# Side-chain replacements in a minibinder against RuvC

This site poses a problem of mixed chemistry: hydrophobic side chains lie among charged groups and exposed backbone, so a binder must cover the former without stranding the latter. The target is the crossover junction endodeoxyribonuclease RuvC from Chlorobiaceae, and the binder is a helical protein of 64 residues. All structures and changes in binding are predictions, not measurements.

Target sequence: MIVLGVDPGSLKTGYGVVQHHNGSFSVLAAGVIRLQAAWSHPERIGIICRELEQVIAEFQPERVALETAFLSHNVQAALKLGQVRGAVIGLVVRYALPIYEYAPREVKSAITGKGAATKEQVAFMVSRMLSLHTVPKPHDVTDALGIALCDILRGESRQSGVPPRTNSRRKSGTGGSWEQFVRQSPNVVVRS

Starting binder: MLTEAEVDQIFLDSFREELGDEFGKYEPKLRRTAAEEVKPFAQFPPDEAISLVKHFVKIVVRFL

Backbone model:
């Protein structure tokens, strides 16, 4: 199963592509779409959608996951973020991909076991579950990876997007599956 | 703060709880690898480290 997680933002939009296969989680790609403050809001949206379209075309995710929006300190910024989110949703739906939204508490709970977890705890757990040597930077990357992981952890038992399987979860070799889970570090593609 | 040995013991105890009767099958390998995989959890305060280790173990066992 391949899931694209998106952490929308008007100046930085994080994305992460996570694969789950036979008990292993791996990062196929991760990065940040960086936008210039001098660009108009429509130009920023267009670039976000173009970059995400390229990610979808290259990595062929089966599902897309978003975090639900909360109001920021600034109502104008919240409205602009809503427009970015709406554009991303529109793009995904045009590709006929299933899209799922998770509240920030849901993401934290899936990753750490606690809905009130700190961002530091979430980022740490994301790195451990994905067998990353270090916590990815910037924070937007880790947030996007956490959203994708949340979808995998929450979605496999409840979602129609979980493929039918003839085989249960597979233990890799005698006495070593979790070691492979933690020690494997696939190449991570980070776009700045 | 928990020592690395305390974190290792929490990790092994958590696997025992999740695996039940199957724990003995994995125990020698778990003891050999615990020190490498769980030491970073000691960076957190004890209650937080315990909670994170327990949740991590639940996920690992679920996907065995």

Each step is compared with the template, the best design so far.

## R to V at position 62, F to G at position 63

In the binder's third helix, R62 hydrogen-bonds to the backbone of target L153, and F63 lies against target H20, F25 and L153. In this variant, predicted recognition of the target is poorer. The binder shifts and both positions barely reach the target, suggesting that the lost ring, hydrogen bond or both matter.

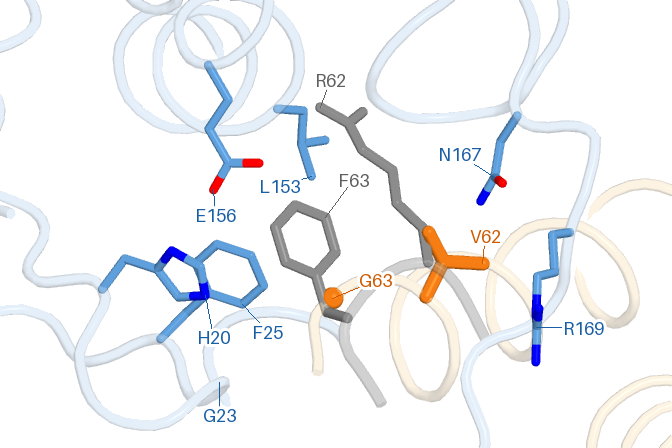
F63G and R62V near target H20, F25 and L153, with old side chains gray, new ones orange and target residues blue. Each close-up shows one of several predicted models, with close polar atoms joined by dashes; only those that persist from model to model count as bonds in the text.

## E to D at position 48, H to N at position 55

In the same helix, binder E48 hydrogen-bonds to target Q121, and binder H55 to the backbone of target A110 and G113. Our calculations indicate that these replacements disfavor complex formation. Although binder D48 adds a salt bridge to target K114, binder N55 bonds to the target's I111 backbone instead, possibly a poorer anchor.

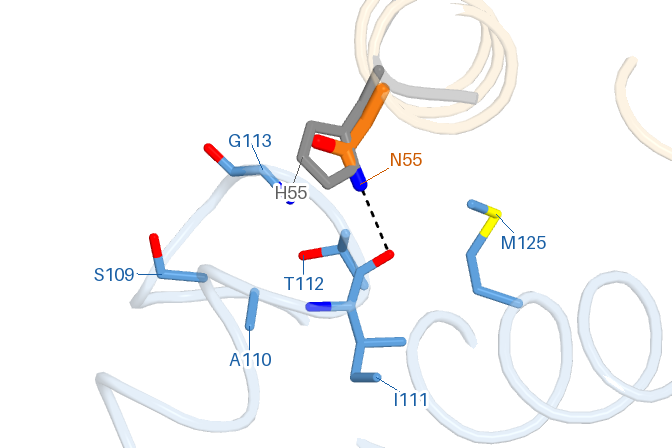
H55N beside target A110, I111 and G113.

## F to Y at position 41, I to A at position 59

Binder F41, in the second helix, covers target F124, M125 and R128, while binder I59, in the third, meets target M129 and L153. The predicted grip stays about as it was. Tyrosine keeps the ring's contacts and alanine only grazes its neighbors, so isoleucine may contribute little.

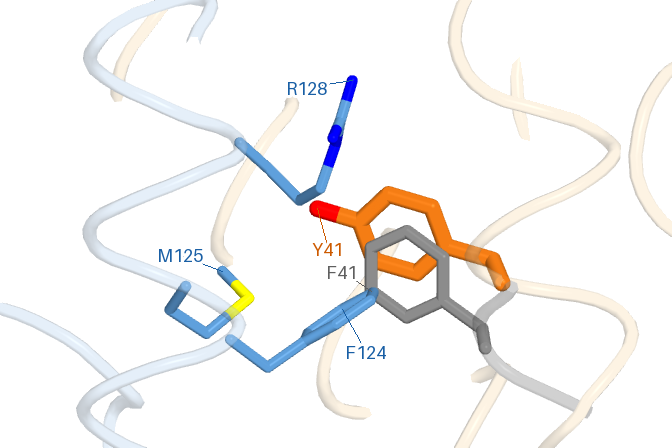
F41Y beside target F124, M125 and R128.

## K to H at position 29, S to I at position 51

Binder K29, in the second helix, has no lasting target contact, and binder S51, in the third, brushes target K114. Predicted recognition is essentially intact. Both new side chains make only glancing contacts, consistent with peripheral positions.

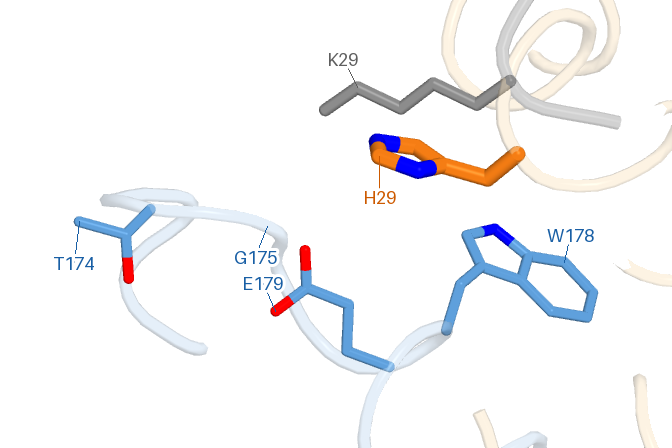
K29H near target G175, W178 and E179.

## E to R at position 22, I to F at position 59

Binder E22 lies off the interface in the second helix, and binder I59 touches target M129 and L153. Our calculations indicate that the pair strongly favors complex formation, and it enters the template. Binder R22 also stays clear, whereas binder F59 additionally reaches target F25. Fuller coverage of this hydrophobic patch is the likely cause, though neither replacement is tested alone.

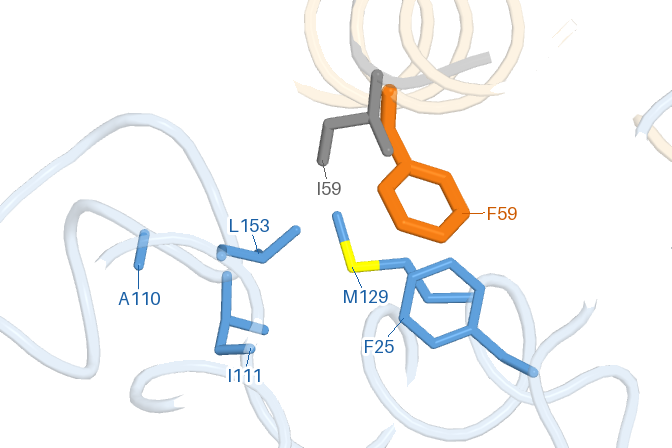
I59F beside target F25, M129 and L153.

## E to G at position 18, S to T at position 51

Binder E18, in the first helix, is away from the target, and binder S51 skims target K114. The modelled grip is nearly unchanged. Glycine makes no contact and threonine only brushes target T112 and K114, so little seems at stake.

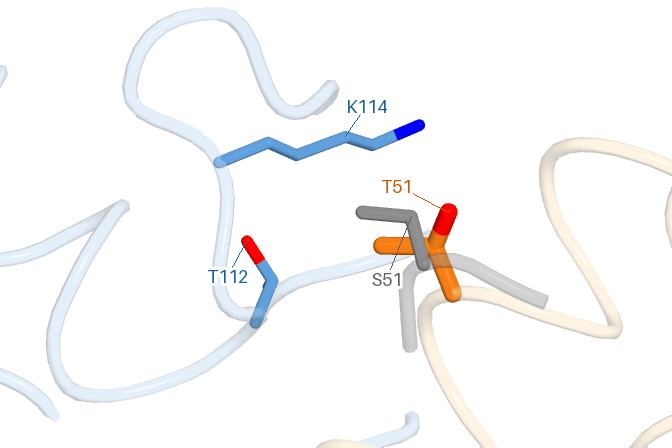
S51T near target T112 and K114.

## E to N at position 37, E to Y at position 48

In this template, binder E37 of the second helix rests against target F181 and V182, and binder E48 bonds to target Q121. Predicted recognition is better, and both replacements are kept. Binder N37 hydrogen-bonds to target R128, while binder Y48 barely reaches the target. Removing a charge from hydrophobic surroundings may help, as may the new bond.

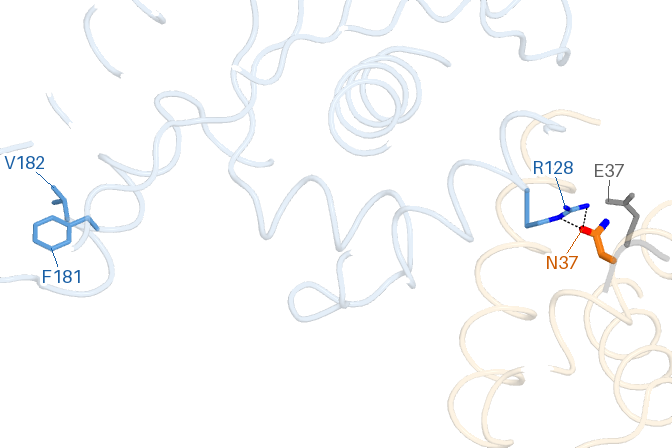
E37N with target R128, F181 and V182.

## F to Y at position 41, L to A at position 64

Binder F41 covers target F124, M125 and R128, while the terminal L64 has no persistent target contact. Our calculations indicate that this pair strongly disfavors complex formation. Tyrosine retains the contacts, but binder A64 meets target W178 and the shifted binder loses its bond to R128. Because tyrosine was tolerated earlier, suspicion falls on position 64.

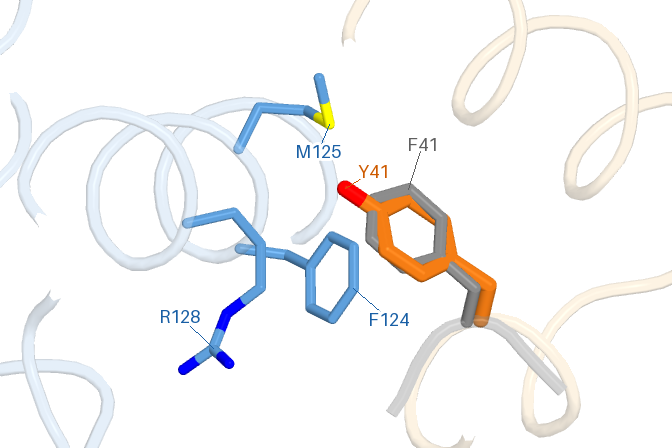
F41Y beside target F124, M125 and R128, with the old binder overlaid on the new pose.

## N to A at position 37, F to Y at position 63

Binder N37 bonds to target R128, and binder F63 contacts target H20, G23, F25, L153 and E156. The predicted grip is greatly loosened. Tyrosine gains a hydrogen bond to E156, but alanine cannot bond to R128 and meets target W178 instead. That loss may drive the accompanying shift.

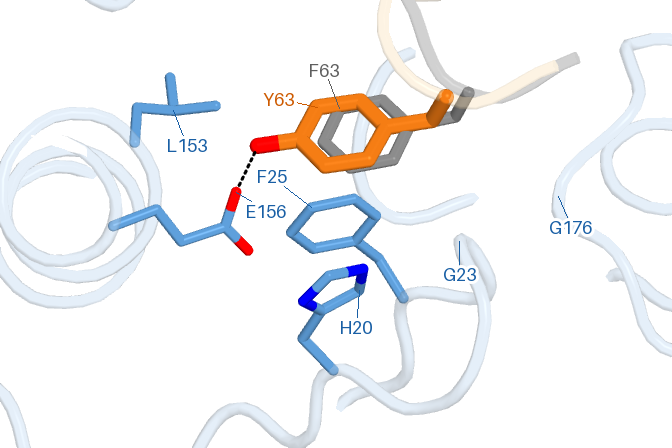
F63Y among target H20, F25, L153 and E156, with the old binder overlaid.

## F to H at position 41, L to Q at position 64

Binder F41 spans target F124, M125 and R128, and binder L64 makes no regular contact. Predicted recognition is much poorer. Histidine retains only F124, while glutamine engages target F25, S177 and W178 in an altered pose. The smaller, more polar ring probably covers its patch poorly, though either replacement could be responsible.

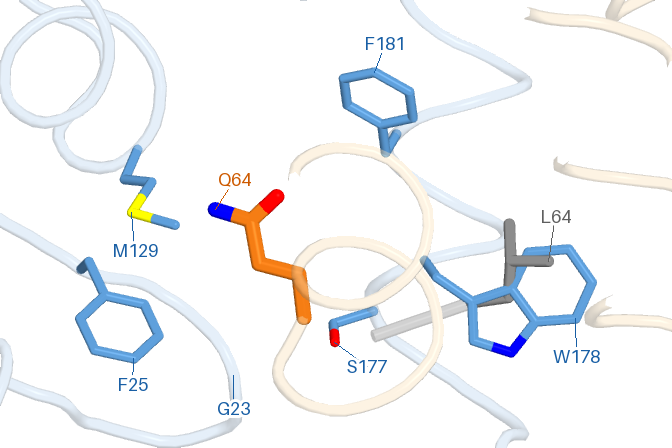
L64Q near target F25, S177 and W178, with the old binder overlaid.

## P to W at position 40, F to R at position 63

Binder P40, in the second helix, touches target F124 and R128, and binder F63 lies by target H20, F25 and L153. Our calculations indicate that these replacements strongly disfavor complex formation. Tryptophan extends to target H133 through V135. Arginine forms a salt bridge with target E156 but leaves H20 and L153, and binder R62 also releases L153. The charge pair may not repay the lost packing.

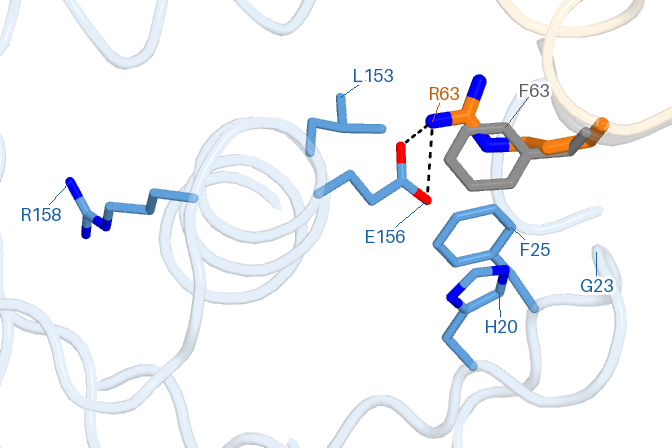
F63R near target H20, F25, L153 and E156.

## Q to K at position 43, F to W at position 59

Binder Q43, in the second helix, grazes target F124, and binder F59 contacts target F25, M129 and L153. The modelled grip is sharply loosened. Lysine has no lasting contact, and tryptophan keeps the same partners. The contacts explain little, although the larger ring may fit badly.

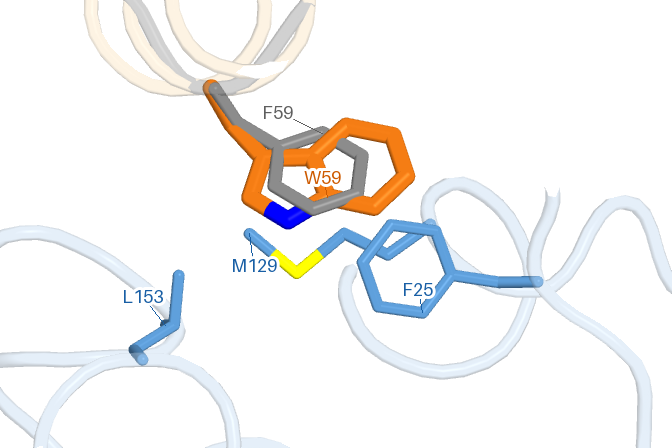
F59W beside target F25, M129 and L153.

## Y to E at position 48, F to Y at position 63

Binder Y48 skims target K114 and Q121, and binder F63 sits between target F25, L153 and E156. Predicted recognition is better, and both replacements enter the template. Glutamate restores the hydrogen bond to Q121, and tyrosine adds one to E156 while preserving the ring's packing. Either could help, and alanine at position 37 now looks the likelier cause of the earlier setback.

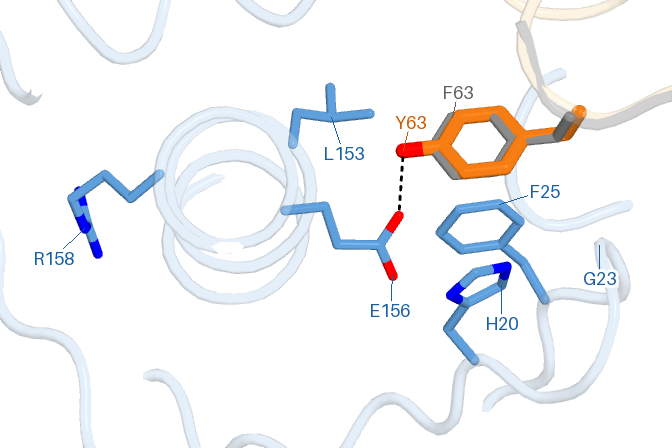
F63Y among target H20, F25, L153 and E156.

## V to I at position 53, Y to F at position 63

Binder V53, in the third helix, is off the interface, and binder Y63 bonds to target E156. Our calculations indicate that the pair is roughly neutral toward complex formation. Isoleucine stays clear, and phenylalanine keeps most contacts without the bond. The hydroxyl thus seems dispensable, pointing to binder E48 for the preceding gain.

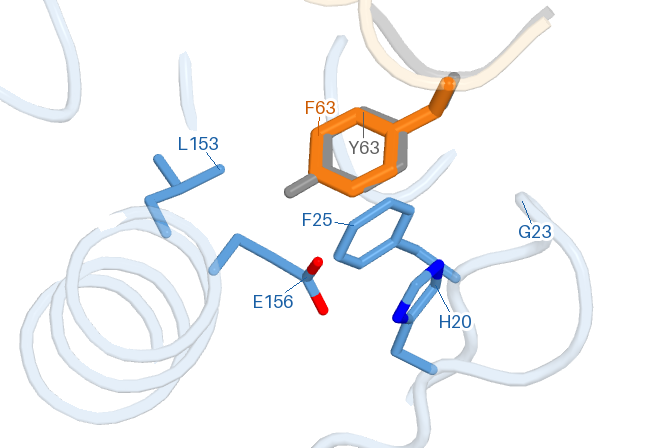
Y63F among target H20, F25, L153 and E156.

## L to F at position 52, F to Y at position 59

In the third helix, binder L52 touches target T112 and M125, and binder F59 meets target F25, M129 and L153. The predicted grip holds about level. Phenylalanine additionally reaches target K114 and Q121, and tyrosine bonds to the M129 backbone. Binder H55 loses its bond to target G113, perhaps offsetting these gains.

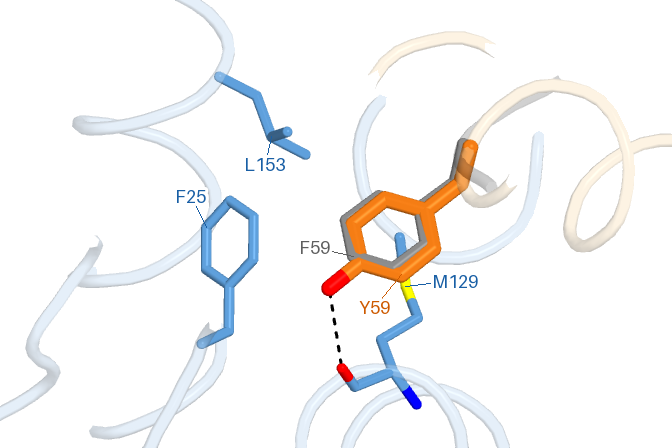
F59Y beside target F25, M129 and L153.

## F to Q at position 41, R to Y at position 62

Binder F41 covers target F124, M125 and R128, and binder R62 bonds to the target's L153 backbone. Predicted recognition is poorer. Glutamine retains only F124, and tyrosine turns to target S177, W178 and F181. These new contacts apparently fail to replace the old ones.

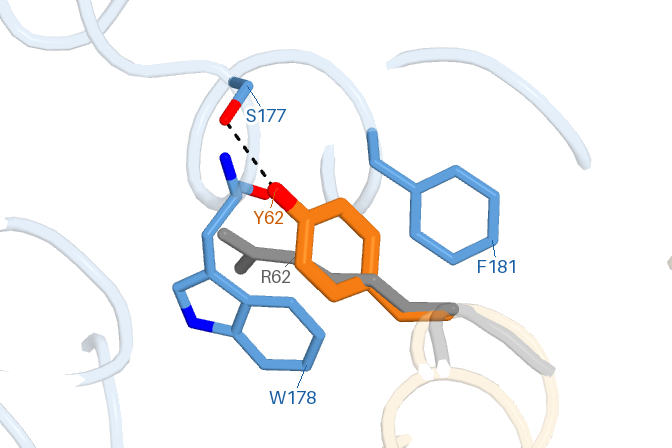
R62Y near target S177, W178 and F181, with the old binder overlaid.

## The resulting design

The best design carries R22, N37, F59 and Y63 in place of the starting residues. It is predicted to bind far better than the start, with a confidently modelled interface.

Final binder: MLTEAEVDQIFLDSFREELGDRFGKYEPKLRRTAAENVKPFAQFPPDEAISLVKHFVKFVVRYL

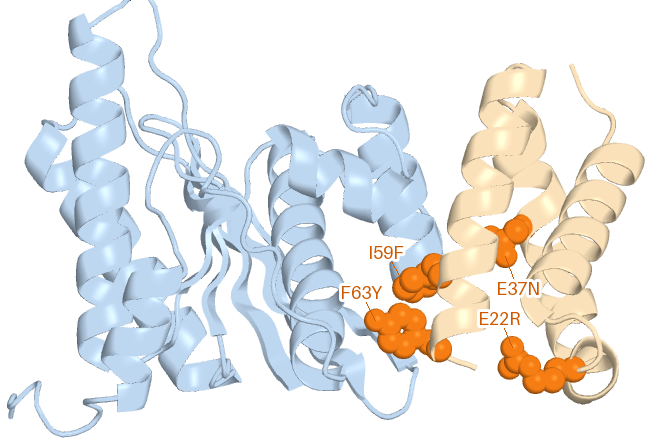
The final complex, with the target pale blue, the binder pale orange and changed side chains as orange spheres.

## What the target wants

The predictions favor phenylalanine or tyrosine at three binder positions: 41 over target F124, M125 and R128; 59 against target F25, M129 and L153; and 63 beside target H20, F25 and L153. Around these, they favor hydrogen-bonding side chains: binder N37 to target R128, binder E48 to target Q121, and binder H55 and R62 to the target backbone.

Because replacements come in pairs, the cautions are tentative. The predictions argue against histidine or glutamine at binder position 41, tryptophan at 40 or 59, glycine or arginine at 63, and alanine at 37. They also favor keeping binder L64, despite its lack of steady target contact.